Mutating an antibody Fv against cytochrome b-c1 complex subunit 7

The target, cytochrome b-c1 complex subunit 7 from green plants: MSSFLQSLLDPKKSWLASLHMKALTTRLRKYGLRYDDLYDPYYDLDIKEALNRLPREIVDARNQRLKRAMDLSMKHEYLPEDLQKMQTPFRSYLQDMLALVKKERAEREALGALPLYQRTIP

The starting Fv, VH and VL: VH: EVQLVQSGAEVKKPGESLKISCKGSGYTSTDYLIGWVRQMPGKGLEWMGIILLGNSRTRYSPSFQGQVTISADKSITTAYLQWSSLKASDTAMYYCARDEPDWFPGLLVLWGQGTLVTVSS VL: DIVMTQTPLSSPVTLGQPASISCRSSQSLLYGPNFNLLSWLQQRPGQPPRLLIYEANRRASGVPDRFSGSGAGTDFTLKISRVEAEDVGVYYCMQYLQLPYTFGGGTKVEIK

Modelled complex:
């Protein structure tokens, strides 16, 4: 679960945060989306890398949900209510991989700085 | 028909107390946020605060914290705005507005008709 | 606090012509990856405000389709495609992303 979603679940943060979570849940159900579907690889290379590493079946399912949501949005419609109730908007598929990608990038940046620095000192 | 009906106009003197009301009709749920908005004569809109009817949890704008009290009686779907000691600068139109429970909070969807409060000596 | 700046202050318009109102926020109004928590309100003379647009671009129930909202992040626009006499009034943008919620200063639309 992303740190943003975790902050919404913290009862000390705000009773208003629980209302935001309810609203987010409702909107995701109306379009048949998961929260992880909303991450945009165009604006974040870590998201792009994480999606490239996921199993094809998971990525294909994500793409089908996005296509359906876009079609519903263009028609100004929502999923039928019985289908809305069947949705699992917070069933995560991206968060663990995204965390791994970010950790590996941070490790590479630390190691890259050390080898270069060591080689240039006499 | 779902609507918010506010109490009638008030003419008061400085130092007097006042409690105005905003009653919902056409619905019985208490999952709604009621917001209060001030509009001074000839001026724009100012957000004062919100209350969740079901449990009376409130949040105030810093500009109004300590200046007014927002409260509720969920048994009659009514929110209140209250001053302990009115000032001439409290002269304004006061609106209440309700959100929609499944939408993002803070959105002011259904508006009351307004209560004009005039404070003069 | 998030400051909301509207332009113009006044928009005199010939009947049947378009009107365009700008609202700029001092911070992004983006909630999560995709939701802009910006609304537009209409206040006709002597009346309470009325919700026109929510989430930057979604029309509220009963609002004619000549009203449209657009924009994201910090820059938002309300357009009226063909102004009618009943559209006279003051229009406000409002952010509802974070407390305290704040309004723009208003734009008066009037028939010239």
């Amino acid at each position: 679960m992303s740190s943003f979603l975790q902050s919404l679940l913290d009862p000390k943060k705000s009773w208003l945060a629980s209302l935001h979570m309810k609203a987010l849940t409702t909107r995701l159900r109306k379009y048949g989306l998961r929260y992880d579907d909303l991450y945009d690889p165009y604006y974040d290379l870590d998201i792009k890398e994480a999606l490239n590493r996921l199993p094809r079946e998971i990525v294909d399912a994500r793409n089908q949900r996005l296509k359906r949501a876009m079609d519903l949005s263009m028609k100004h419609e929502y999923l039928p209510e019985d289908l809305q109730k069947m949705q699992t908007p917070f069933r995560s598929y991206l968060q663990d991989m995204l965390a791994l990608v970010k950790k590996e990038r941070a490790e590479r940046e630390a190691l890259g700085a050390l080898p270069l620095y060591q080689r240039t000192i006499p | 028909e779902v609507q918010l009906v506010q109490s009638g106009a008030e003419v008061k003197k400085p130092g007097e107390s006042l409690k105005i009301s905003c009653k919902g009709s056409g619905y019985t749920s208490t999952d709604y946020l009621i917001g209060w908005v001030r509009q001074m004569p000839g001026k724009g809109l100012e957000w004062m605060g919100i209350i969740l009817l079901g449990n009376s949890r409130t949040r105030y704008s810093p500009s109004f914290q300590g200046q007014v009290t927002i409260s509720a009686d969920k048994s009659i779907t009514t929110a209140y705005l209250q001053w302990s000691s009115l000032k001439a600068s409290d002269t304004a139109m006061y609106y209440c507005a309700r959100d929609e429970p499944d939408w993002f909070p803070g959105l002011l969807v259904l508006w009351g008709q307004g209560t004009l409060v005039t404070v003069s000596s | 606090d998030i400051v909301m700046t509207q332009t113009p202050l006044s928009s005199p318009v010939t009947l049947g012509q378009p009107a365009s109102i700008s609202c700029r926020s001092s911070q992004s109004l983006l909630y999560g990856p995709n939701f802009n928590l910006l609304s537009w309100l209409q206040q006709r003379p002597g009346q309470p405000p009325r919700l026109l647009i929510y989430e930057a671009n979604r029309r509220a129930s009963g609002v004619p389709d000549r009203f449209s909202g657009s924009g994201a992040g910090t820059d938002f626009t309300l357009k009226i495609s063909r102004v009618e006499a009943e559209d006279v009034g003051v229009y406000y943008c409002m952010q509802y992303l974070q407390l305290p919620y704040t309004f723009g200063g208003g734009t008066k639309v009037e028939i010239k």

Binder residues are marked VH or VL, and all others belong to the target. Numbering runs sequentially along each chain. Nothing here is measured: structures and outcomes alike are computed predictions.

The site is largely helical and hydrophobic. At one end, VH Leu33, VH Leu52, VH Arg57 and VH Arg59 gather around the target's Trp15. In the middle, VH Pro105 rests on Leu16, Leu19 and His20, and VH Phe104 on Ala23 and Leu24. The first VL binding loop, CDR-L1, reaches Tyr35 and Leu38, while VL Glu55 forms a salt bridge with Arg27. Each variant is made from and compared with the working design, the best so far, which is initially the starting Fv.

VL E55D/Y101F leaves the predicted interaction about the same. The shorter VL Asp55 loses the salt bridge to Arg27, while VL Phe101 settles against Leu16, which the tyrosine only grazes. Loss and gain may cancel, or neither may matter much. The pair is not kept.

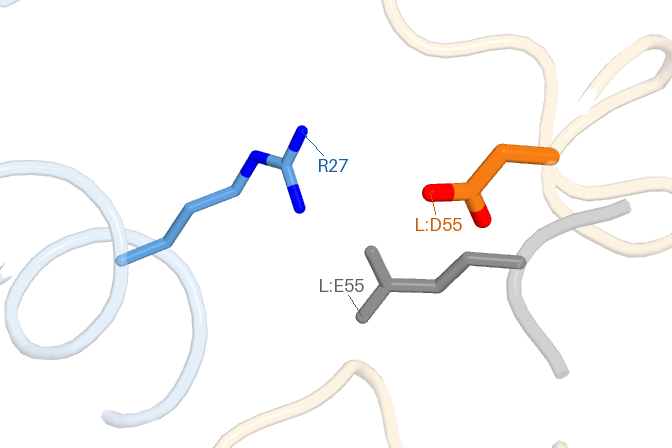
VL E55D beside Arg27, with the old side chain gray, the new one orange and the target residue blue. These views use one predicted model apiece and draw its polar contacts as dashes; the discussion ignores those that don't recur across predictions.

With VL P33I, predicted affinity is neither gained nor lost. The isoleucine, in CDR-L1, keeps proline's contacts with Tyr35 and Leu38 and adds Tyr39, while VH Pro105 slips off Leu16. Either nonpolar side chain seems acceptable, and the working design stays as it is.

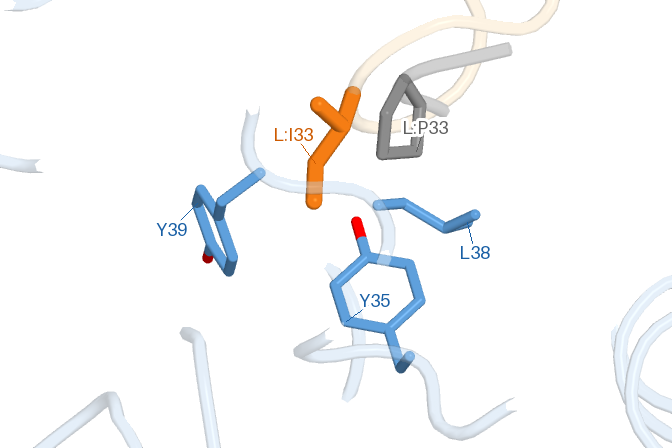
VL P33I with the target's Tyr35, Leu38 and Tyr39.

If VL N57Y were made, binding would be expected to stay much the same. Neither asparagine nor tyrosine at this CDR-L2 position makes lasting contact with the target, which probably explains the indifference. The mutation is left out.

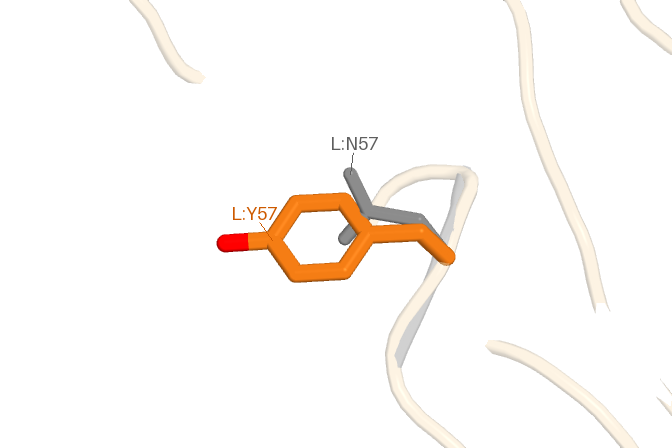
VL N57Y, with the old binder laid onto the new pose and no target residue near enough to draw.

Computationally, the variant carrying VH R57V/P105A binds less favorably than the working design. It shortens the arginine that lies against Trp15 and removes the proline ring that touches Leu16, Leu19 and His20. No reliable pose emerges. Lost packing is plausible at both places, but the blame cannot be divided.

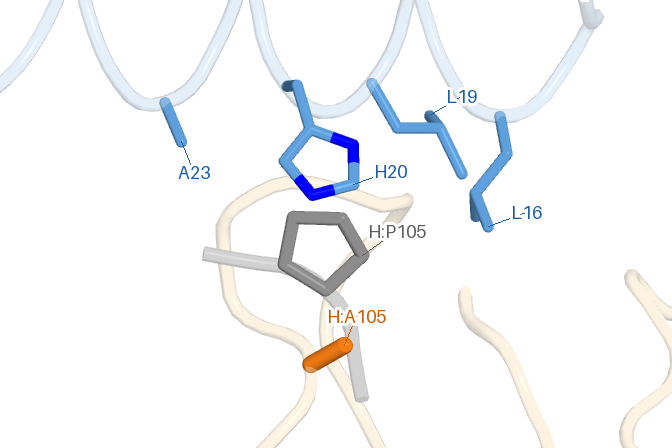
VH P105A laid onto the earlier pose, with Leu16, Leu19, His20 and Ala23.

VL E55Y greatly weakens the predicted interaction. The glutamate that pairs with Arg27 becomes a neutral ring, and the Fv no longer docks convincingly. The aspartate variant loses that salt bridge without overall harm, so the likelier problem is tyrosine's bulk, or the removal of negative charge where Arg27 and VL Arg58 lie close together.

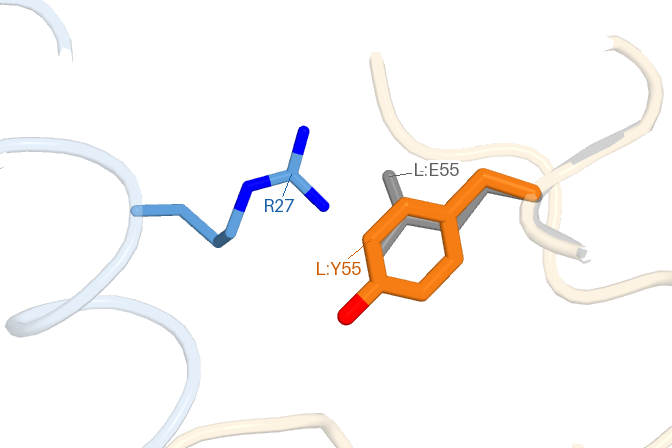
VL E55Y laid onto the earlier pose, with Arg27.

As a result of VL Y31Q, predicted affinity drops. This CDR-L1 tyrosine lies against Phe4 and His20. Glutamine still touches Phe4, but meets His20 through a hydrogen bond, which apparently does not repay the loss of a broad aromatic face. The tyrosine stays.

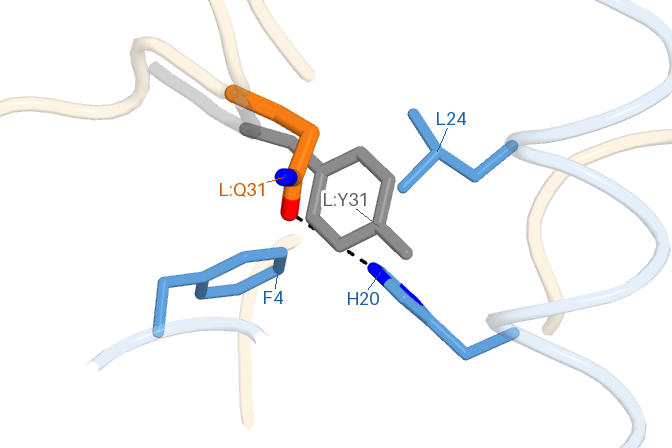
VL Y31Q with Phe4, His20 and Leu24, the old binder laid onto the new pose.

If VL L99Y were made, binding would be expected to suffer badly. The CDR-L3 leucine makes a nonpolar contact with Leu16, and with tyrosine the placement of the Fv becomes uncertain. A longer, rigid side chain with a polar tip may not fit there.

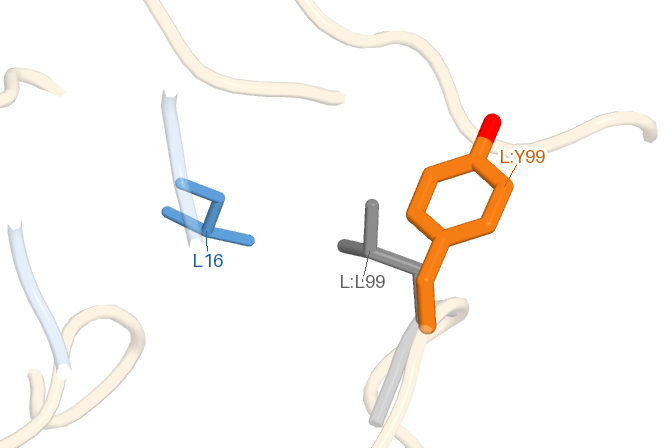
VL L99Y laid onto the earlier pose, with Leu16.

In the computation, VH I50R binds far less favorably than the working design. The CDR-H2 isoleucine only brushes Trp15 and Leu16, so there is little direct contact to lose, yet the variant has no dependable pose. The cost probably comes from putting a long, charged side chain beside two hydrophobic ones.

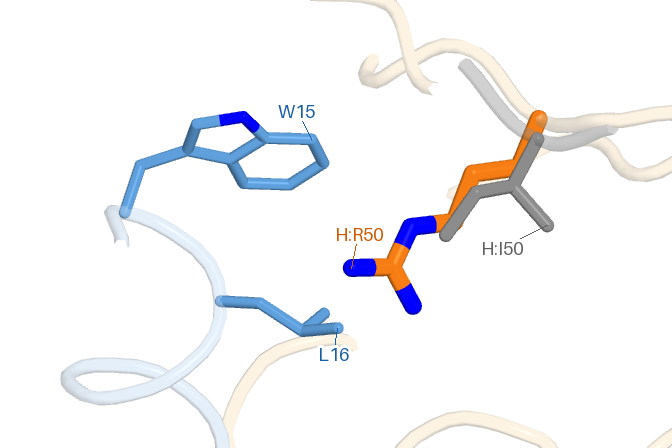
VH I50R laid onto the earlier pose, with Trp15 and Leu16.

VH L52Y/VL Y101P sharply weakens the modelled interaction. In the working design VH Leu52 leans on Trp15 and VL Tyr101 skims Leu16, whereas the variant cannot be placed with confidence. Tyrosine could crowd Trp15, or proline could distort CDR-L3, but neither mutation is tested alone.

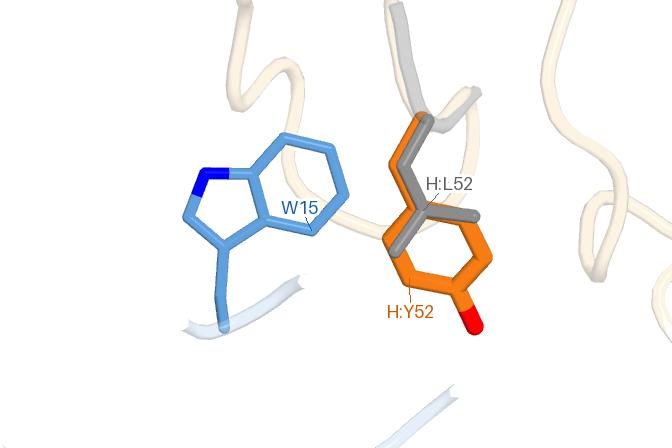
VH L52Y laid onto the earlier pose, with Trp15.

With VH R57I, much of the predicted affinity is lost, along with any clear pose. Arginine can lay its long chain and flat, charged end against a ring like that of Trp15, which a short, branched isoleucine probably cannot imitate. The same may apply to the earlier valine.

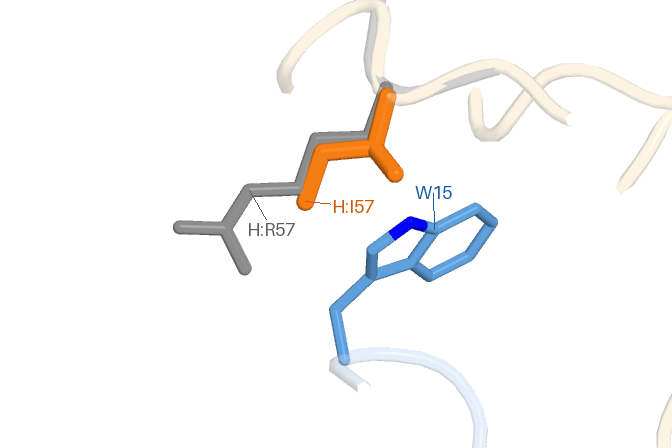
VH R57I laid onto the earlier pose, with Trp15.

Making VH P105Y would be expected to compromise binding severely. Proline at this CDR-H3 position sits among Leu16, Leu19 and His20, and the tyrosine variant yields no trustworthy contacts to compare. Its hydroxyl may be poorly accommodated among the leucines, though that is only an inference.

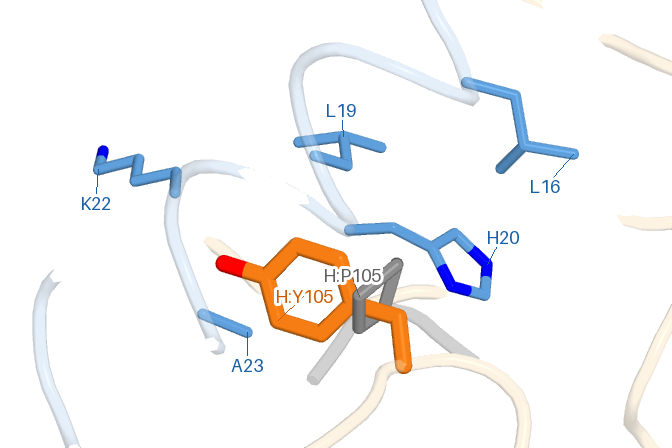
VH P105Y with Leu16, Leu19, His20, Lys22 and Ala23.

Computationally, VH R57H/VL N57Y binds less well than the working design, and its pose is unresolved. Because VL N57Y alone changes little, suspicion falls on the histidine. Shorter than arginine and mostly uncharged, it may be another poor partner for Trp15.

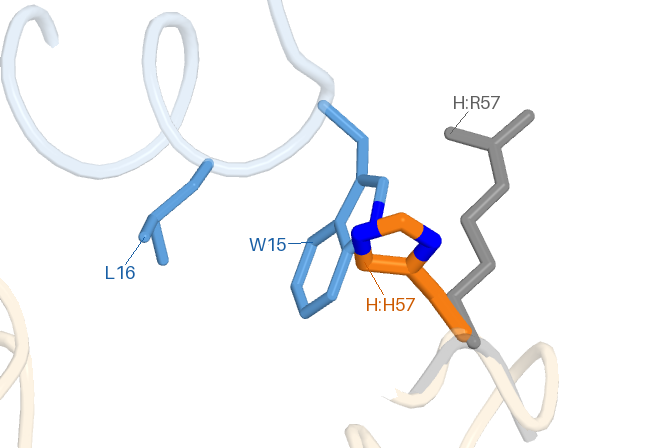
VH R57H laid onto the earlier pose, with Trp15 and Leu16.

VH F104V markedly weakens the predicted interaction. The CDR-H3 phenylalanine covers Ala23 and Leu24, and valine is probably too small to span them. The variant finds no settled pose, and the working design is still the starting Fv.

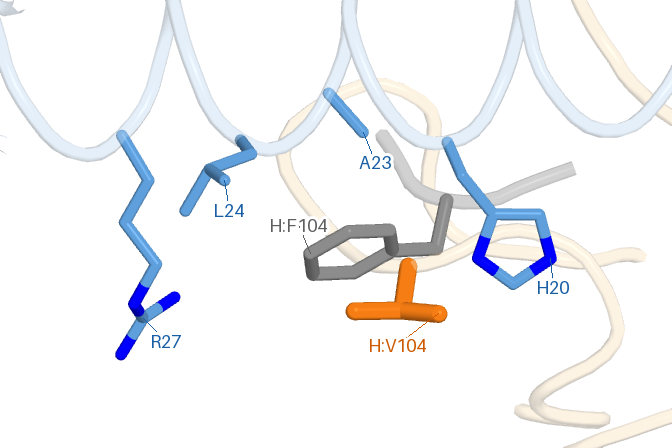
VH F104V with His20, Ala23, Leu24 and Arg27.

As a result of VL P33I/N34I, predicted affinity is gained. VL Ile33 keeps Leu38 and trades Tyr35 for Leu66. VL Ile34 rests against the target's Tyr31, whereas the asparagine only grazes Leu38. VL Phe35 also reaches the target's Tyr31, VH Phe104 meets Arg27, and the backbone of VL Asn57 hydrogen-bonds to His76. A more hydrophobic loop seems to suit this nonpolar patch. Since VL P33I alone is neutral, the gain comes from VL N34I or from the combination. Both mutations enter the working design.

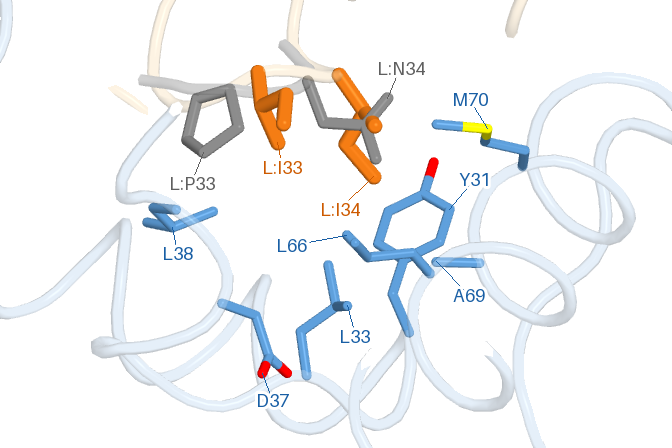
VL P33I/N34I with the target's Tyr31, Leu33, Asp37, Leu38, Leu66, Ala69 and Met70, the old binder laid onto the new pose.

If VH P105F were added, binding would be expected to improve greatly. In the working design the proline now touches Leu19 and His20, and phenylalanine covers these along with Leu16. The pose shifts: VH Asp102 forms a salt bridge with Arg27, VH Trp103 gains Leu24 and VH Leu52 gains Leu19. Meanwhile VH Phe104 leaves Ala23 and Leu24, and VH Arg59 leaves Trp15. A wholly nonpolar ring plausibly suits the leucines better than tyrosine does, but the tyrosine variant lacks the CDR-L1 mutations, so the hydroxyl may not be the whole difference. VH P105F is carried forward.

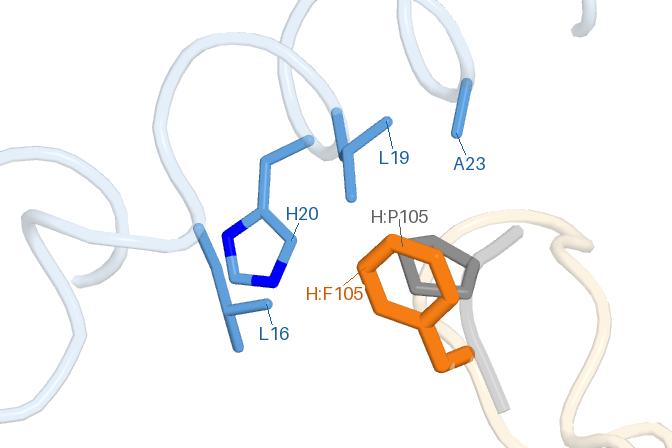
VH P105F with Leu16, Leu19, His20 and Ala23.

In the computation, VH W103I binds far less favorably than the working design. The CDR-H3 tryptophan nestles among the target's Leu24, Arg27, Leu28, Tyr31 and Leu38, whereas isoleucine offers only a backbone hydrogen bond to Arg27. The VH Asp102 salt bridge also disappears, and new contacts with Arg27 from VH Phe104 and VL Phe35 do not compensate. Isoleucine appears too small to replace the indole ring, so the tryptophan stays.

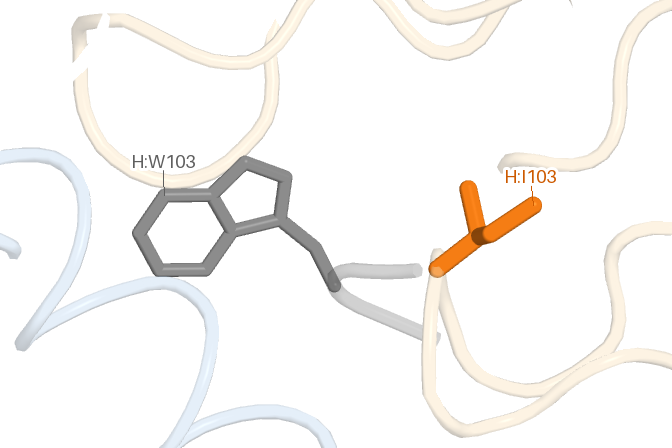
VH W103I, with the old binder laid onto the new pose and no target residue near enough to draw.

The best design overall carries VL P33I/N34I and VH P105F. It has a confidently modelled interface and is predicted to bind far better than the start.

Its sequence: VH: EVQLVQSGAEVKKPGESLKISCKGSGYTSTDYLIGWVRQMPGKGLEWMGIILLGNSRTRYSPSFQGQVTISADKSITTAYLQWSSLKASDTAMYYCARDEPDWFFGLLVLWGQGTLVTVSS VL: DIVMTQTPLSSPVTLGQPASISCRSSQSLLYGIIFNLLSWLQQRPGQPPRLLIYEANRRASGVPDRFSGSGAGTDFTLKISRVEAEDVGVYYCMQYLQLPYTFGGGTKVEIK

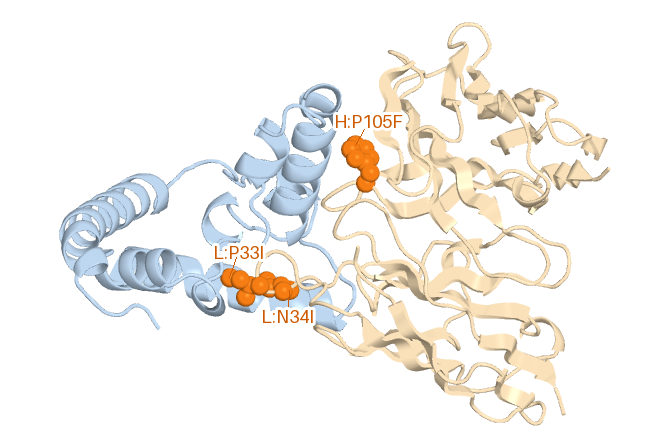
The whole final complex, with the target pale blue, the binder pale orange and the side chains that differ from the start as orange spheres.

Against this target, the predictions favor a hydrophobic, aromatic center: VH Trp103 in the patch around Leu24 and Leu28, and VH Phe105 on Leu16, Leu19 and His20. On one side, they favor surrounding Trp15 with VH Leu33, VH Leu52 and the long VH Arg57. On the other, they favor a nonpolar CDR-L1, with VL Ile33 and VL Ile34 on Leu66, the latter also reaching Ala69 and Met70, flanked by the rings of VL Tyr31 and VL Phe35. Acidic VH Asp102 and VL Glu55 pair with Arg27, while VL Asn57 and VL Arg58 hydrogen-bond around His76.

The predictions disfavor shrinking VH Trp103, shortening VH Arg57 or putting arginine at VH 50. In the starting pose, they also disfavor removing the rings of VH Phe104 and VL Tyr31, and placing tyrosine at VL 55, VL 99 or VH 105. What they reward is added nonpolar surface where it meets the target's leucines.